Scientist: The target is an HAD-IA family hydrolase from Bacillota: MYKYLLIDFDGTMGETQETILEAFHTAIKEEGLQMPDDSDIKATIGLPLNPSFKKLFPGINDSKADELVKLYQKFYLQKCFSTLKPMPGLVETLEILKKEGKKMAVVSSRMTYLIVQLCDTLHIKDYFDCFIGQELVKKPKPFKDMAELAMTVLGAYKRETIMIGDTHFDIAMGNNCGIDTCWASYGYGKKETVEVDDPTYTIERFSDLTKIVK

The starting nanobody, numbered sequentially along its chain, is: QVQLVESGGGSVQAGGSLRLSCVASGDTLGILLMGWFRQAPGKEREGVAALLVQLGITYYADSVKGRFTVSLDNAKNTVYLQMNSLKPEDTALYYCAAIVRLGWSGYYPGGEIYWGQGTQVTVSA

Predicted structure:
Amino acid sequence: MYKYLLIDFDGTMGETQETILEAFHTAIKEEGLQMPDDSDIKATIGLPLNPSFKKLFPGINDSKADELVKLYQKFYLQKCFSTLKPMPGLVETLEILKKEGKKMAVVSSRMTYLIVQLCDTLHIKDYFDCFIGQELVKKPKPFKDMAELAMTVLGAYKRETIMIGDTHFDIAMGNNCGIDTCWASYGYGKKETVEVDDPTYTIERFSDLTKIVK
Amino acid sequence: QVQLVESGGGSVQAGGSLRLSCVASGDTLGILLMGWFRQAPGKEREGVAALLVQLGITYYADSVKGRFTVSLDNAKNTVYLQMNSLKPEDTALYYCAAIVRLGWSGYYPGGEIYWGQGTQVTVSA
């Protein structure tokens, strides 16, 4: 029985991929860099932005990666709140989970303030007991750090906790923290990549989560 | 570096109240989160209450919700834990903790946790 749910935002609760891609394209173009394939950009979704740019451009230093991050954030923030869509069934499912007494945290590679603003925009902020963004931990996904901090803040035991996310970064983080995992297969992660992480459960819709965490 | 010094622990009867204080000193500009953790004998350390400094958002463990209140005095760099309706199961060593922004740790922003030495709270039946 799971009392504690650690839930990713992008691709799990929120449909954000198109706006993310647009922000990457615009930042890369403004810096005059060669545009990577969209498939390479998509593969970084779930990582913090600095590592994402370094993965896309292996020869750049931290200063250049940070410039790209700042440009990305500027462009993303201009559009993200007006283009944000919930995954189908999101609010109804969160209401059921809250009513069942589940304690829920958002665990995301975004900065914490943005996580809160995105959740507020979707009118889901009040379902969550904490929000853990990348700036609060030493190491990003797939390291255990974010999941471990969320559990510590909630007072959660590993055996009562499940990590829900759509990418390798989420499932590997849950594994590295020693907790059960649920792969949101409808999100942005690729099946062949995530299957290597051996998720405990797989859901095809967010609403299926109520069947897993009884 | 940040140093955290707790005070306000002690012994109290069940139903009583205590107020813990934690003063942060050193490089306090980068503090992102301050909070209280506790460890009872033979148990793992668990979160009690925390405050996200920038947003003023508070987090509470289920076992203390409605009884404990975390607050921050920015002018004094001091986080408080007001503990009401205390129960014997609240008996523990209470630690202050702060998450402090690292600069660029490699190629991403991140935080590191700093711990106080702890202050004992004992609640008698």

All structures and binding outcomes here are computed predictions, not measurements.

In the first round, what does binder Gly110 to Lys do?

Colleague: It makes a better predicted binder, which becomes the incumbent. This CDR3 position only grazes the target around Glu135 and Val137, before and after. Its neighbours gain contacts, Tyr108 with target Gln134 and Pro109 with target Met111 and Glu135, so replacing flexible glycine may help settle the loop.

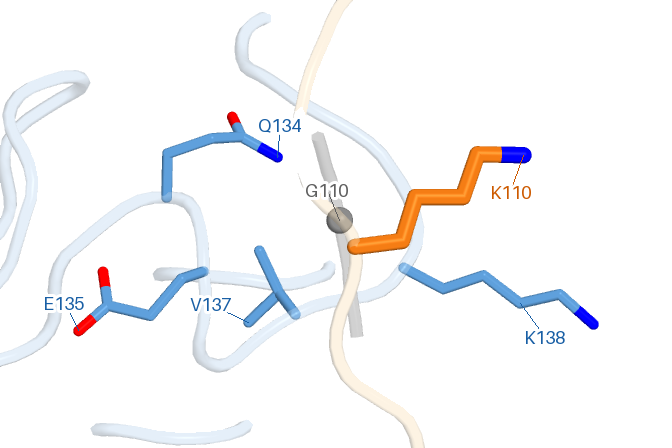
Gly110 to Lys near target Gln134, Glu135, Val137 and Lys138, with the old side chain gray, the new one orange and target residues blue. Dashes in these pictures mark polar contacts in a single prediction; some don't hold up in repeat predictions, and the text doesn't count them.

Scientist: What about Leu55 to Phe in CDR2, with Gly111 to Glu in CDR3?

Colleague: That is a far poorer predicted binder, with no reliable placement on the target. In the incumbent, Leu55 rests against target Tyr113 and Val116, while Gly111 forms backbone-to-backbone hydrogen bonds with target Glu135, Val137 and Lys138. Such a close approach may leave no room for glutamate, though neither substitution is isolated here.

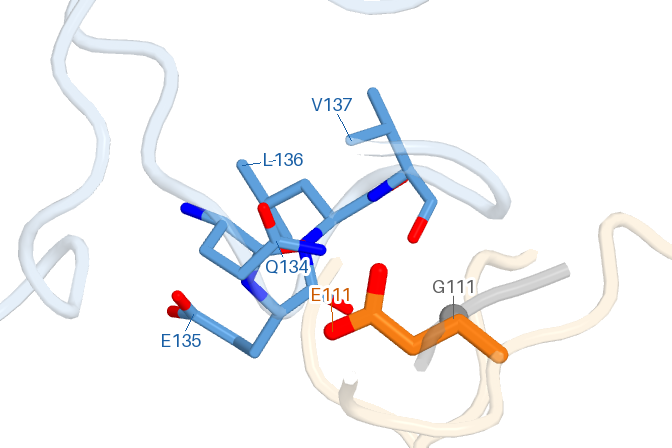
Gly111 to Glu, overlaid on the earlier pose, beside target Gln134 through Val137.

Scientist: And Leu33 to Phe in CDR1, with Leu102 to Phe in CDR3?

Colleague: The pair gives a much poorer predicted binder, whose position is uncertain. Leu33 has no consistent contact in the incumbent, and Leu102 leans on target Lys138. The rings may be too bulky, but the contacts don't establish a cause.

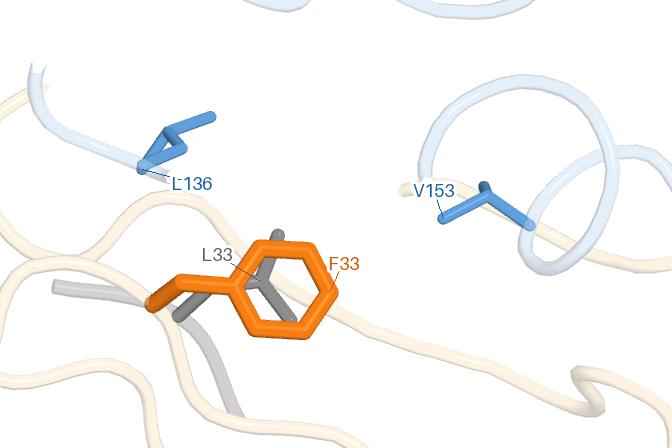
Leu33 to Phe, with target Leu136 and Val153.

Scientist: Next come Leu32 to Phe, Ile57 to Arg and Tyr59 to Asp.

Colleague: The result is a far poorer predicted binder that finds no dependable pose. Leu32 in CDR1 normally contacts target Glu135 and Leu136. In CDR2, Ile57 meets target Val116, while Tyr59 lies against target Cys130 and Val153 and hydrogen-bonds to the backbone of target Phe131. Two charges plausibly suit this largely nonpolar patch badly.

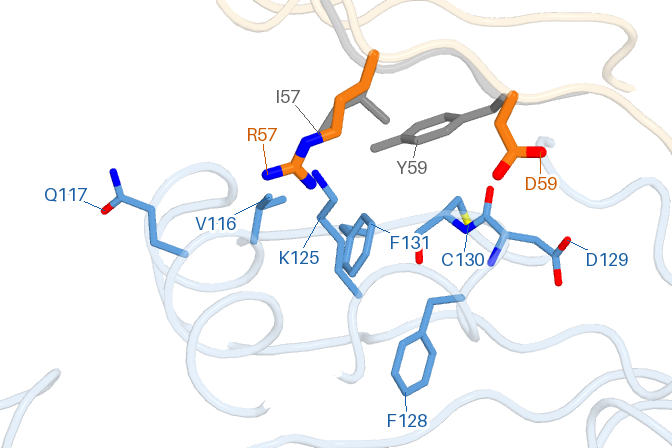
Tyr59 to Asp and Ile57 to Arg, overlaid on the earlier pose, near target Val116, Asp129, Cys130 and Phe131.

Scientist: How do Gly30 to Asn, Ile57 to Leu and Leu102 to Gln fare?

Colleague: They yield a better predicted binder, and all three carry forward. Position 30 in CDR1 has no stable contact either way, Leu57 keeps the nonpolar contact with target Val116, and Gln102 gives up leucine's contact with target Lys138. None of that clearly explains the gain.

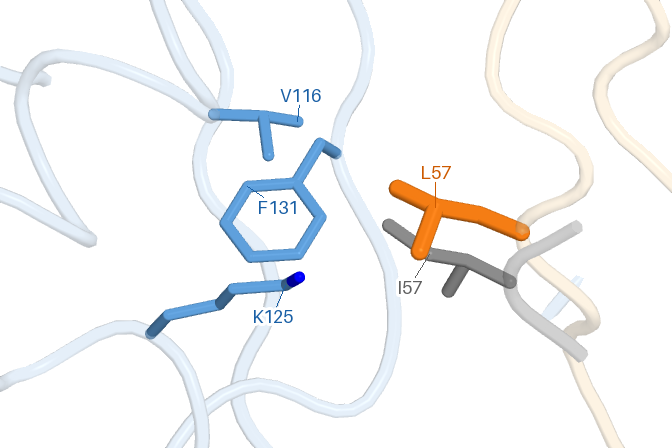
Ile57 to Leu, with target Val116, Lys125 and Phe131.

Scientist: What happens with Leu52 to Ala alone?

Colleague: It is a poorer predicted binder than the new incumbent. This CDR2 leucine reaches target Thr112 and Leu136, and alanine reaches neither. Nearby contacts shift too, and binder Tyr59 loses its hydrogen bond to target Phe131. Leucine's bulk probably both fills space and steadies the loop.

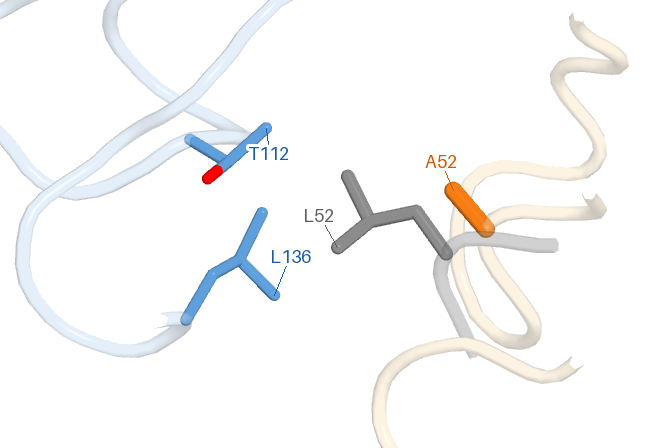
Leu52 to Ala, with target Thr112 and Leu136.

Scientist: Suppose Leu55 to Phe comes with Ile99 to Ser and Tyr107 to Ser?

Colleague: That makes a much poorer predicted binder. Phe55 keeps leucine's partners. In CDR3, Ser99 trades packing against target Leu136 and Leu149 for a hydrogen bond to the Leu136 backbone, and Ser107 only skims target Pro51, where tyrosine sits snugly. Lost nonpolar surface may outweigh the contacts gained elsewhere.

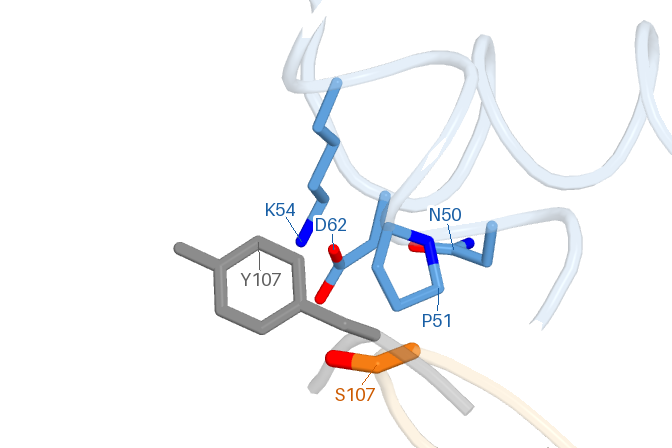
Tyr107 to Ser, with target Asn50, Pro51, Lys54 and Asp62.

Scientist: And Leu55 to Phe paired with Tyr108 to Phe?

Colleague: A poorer predicted binder results. Phe55 still meets target Tyr113 and Val116, and Phe108, lacking only the hydroxyl, still meets target Pro48, Pro51, Gln134 and Pro140. These unchanged partners leave the decline unexplained.

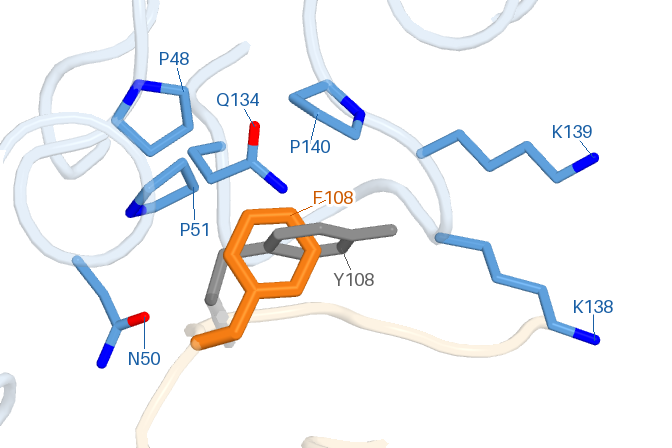
Tyr108 to Phe, near target Pro48, Pro51, Gln134 and Pro140.

Scientist: What of Ile99 to Phe with Gly106 to Pro, both in CDR3?

Colleague: This variant is a far poorer predicted binder. Phe99 keeps target Leu149 but loses Leu136, and position 106 makes only glancing contact either way. Binder Leu52 also loses target Leu136, and binder Tyr108 loses target Pro140. Either the larger ring or the rigid proline could be distorting the fit.

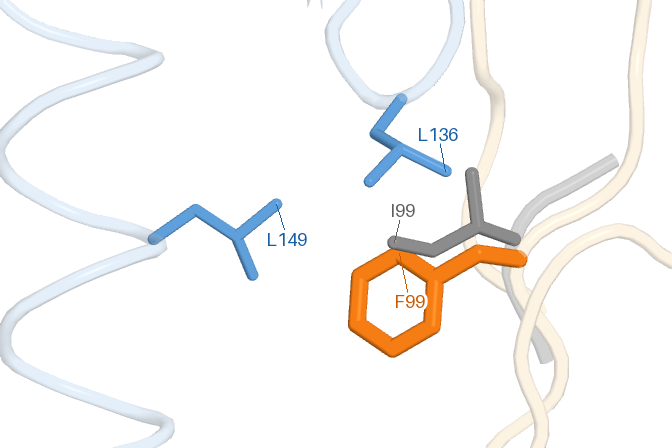
Ile99 to Phe, with target Leu136 and Leu149.

Scientist: What does Leu55 to Phe do by itself?

Colleague: Alone, it gives a poorer predicted binder. It retains target Tyr113 and Val116, so I can only infer that branched leucine fits there better than a flat ring. It could account for the decline in the round with Tyr108 to Phe, leaving that hydroxyl's value unknown.

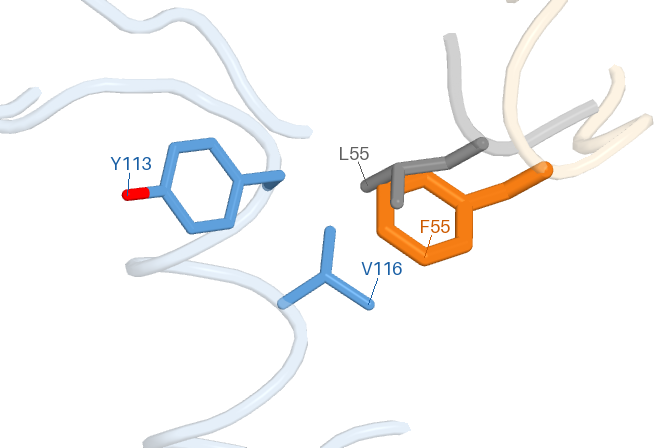
Leu55 to Phe, with target Tyr113 and Val116.

Scientist: How about Leu33 to Lys, Tyr59 to Gly and Tyr107 to Gln?

Colleague: Together they make a much poorer predicted binder, without a trustworthy pose. In this incumbent, Leu33 touches target Leu136, Tyr59 holds target Cys130, Phe131 and Val153, and Tyr107 rests on target Pro51. Disturbing three packing sites probably costs too much, though their shares can't be separated.

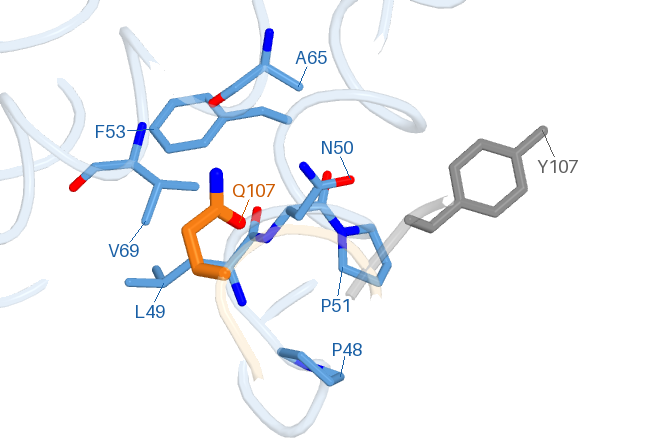
Tyr107 to Gln, overlaid on the earlier pose, near target Asn50, Pro51 and Val69.

Scientist: And Trp104 to Asp with Gly106 to Lys?

Colleague: That is a better predicted binder and takes over as incumbent. Trp104 only brushes target Asp66, and Gly106 target Asn50 and Asp62; neither replacement makes a lasting contact. Elsewhere, binder Ser105 gains a hydrogen bond to target Asp66 and binder Leu57 reaches target Phe131, while CDR3 loses a contact with target Pro140 and a hydrogen bond to target Gln134. The charged side chains may favor solvent and let the loop resettle.

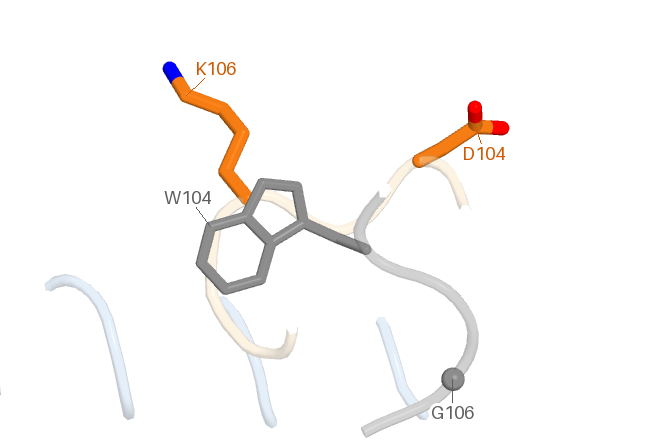
Gly106 to Lys and Trp104 to Asp, with the old binder overlaid on the new pose and no target residue near enough to draw.

Scientist: What does Gly111 to Arg do alone?

Colleague: It produces a far poorer predicted binder that can't be placed with confidence. This isolates position 111, whose backbone bonds to target Glu135, Val137 and Lys138. Glycine probably permits a closeness or backbone shape that arginine cannot match.

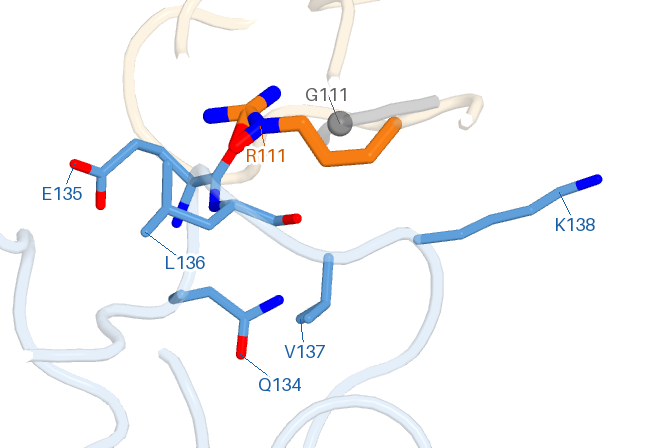
Gly111 to Arg, with target Gln134 through Lys138.

Scientist: And Leu57 back to Ile, with Gly111 to Tyr?

Colleague: Again the design is a much poorer predicted binder with no clear pose. Leu57 contacts target Val116 and Phe131, but earlier incumbents accommodate isoleucine there. Tyrosine crowding the backbone pairing at 111 is the likelier cause.

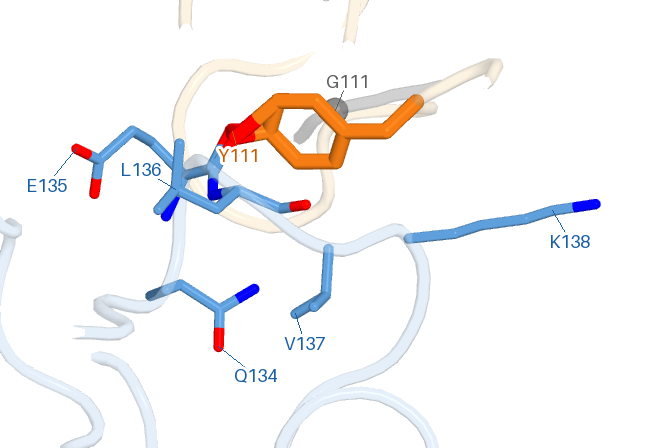
Gly111 to Tyr, with target Gln134 through Lys138.

Scientist: What about Ile99 to Leu with Gly111 to Asn?

Colleague: This too is a far poorer predicted binder, its placement unresolved. Leucine might alter the packing against target Leu136 and Leu149, but every variant replacing Gly111 fares similarly, whether acidic, basic, aromatic or small and polar. That suggests having a side chain there is itself the problem.

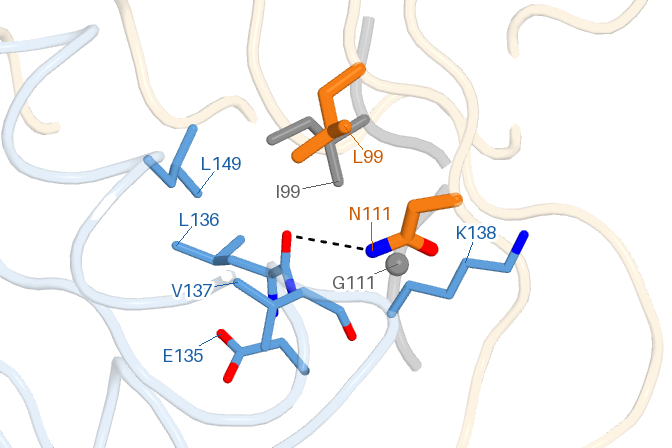
Gly111 to Asn and Ile99 to Leu, with target Glu135 through Lys138 and Leu149.

Scientist: Which design comes out best overall?

Colleague: The one carrying Gly30 to Asn, Ile57 to Leu, Leu102 to Gln, Trp104 to Asp, Gly106 to Lys and Gly110 to Lys. It is a far better predicted binder than the start, with a confidently modelled interface: QVQLVESGGGSVQAGGSLRLSCVASGDTLNILLMGWFRQAPGKEREGVAALLVQLGLTYYADSVKGRFTVSLDNAKNTVYLQMNSLKPEDTALYYCAAIVRQGDSKYYPKGEIYWGQGTQVTVSA

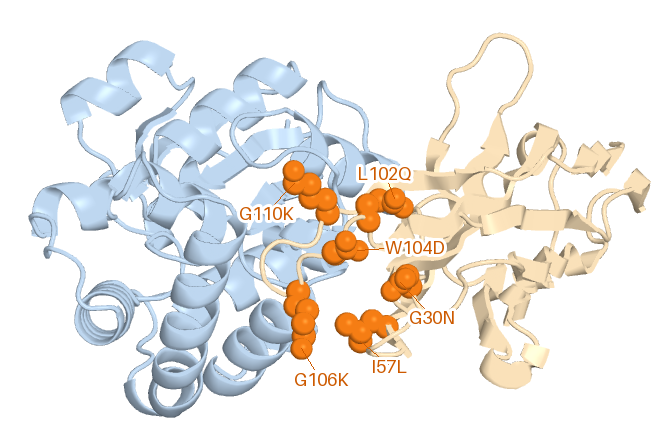
The final complex, with the target pale blue, the binder pale orange and side chains that differ from the start as orange spheres.

Scientist: So what does this target want from a binder?

Colleague: The predictions favor glycine at binder 111, pairing with the target backbone, and aliphatic side chains around target Leu136, supplied by Leu32, Leu33, Leu52 and Ile99. In CDR2, they favor Leu55 and Leu57 against target Val116, and Tyr59 for both packing and a hydrogen bond.

In the final CDR3, Tyr107 lies against target Asp66, Val69 and Lys70, and Tyr108 against target Pro48 and Pro51. The framework contributes contacts that no round tests: Phe37 and Gly47 meet target Thr152, Asp62 forms salt bridges with target Lys3 and Lys103, and Lys65 forms one with target Asp129.

Predicted gains accompany polar or charged residues at the peripheral binder positions 30, 102, 104, 106 and 110, though only Lys110 is tested alone. The predictions argue against replacing Gly111, shrinking Leu52 or putting phenylalanine at 55 and, less certainly, against changing Leu33, Tyr59, Ile99 or Tyr107.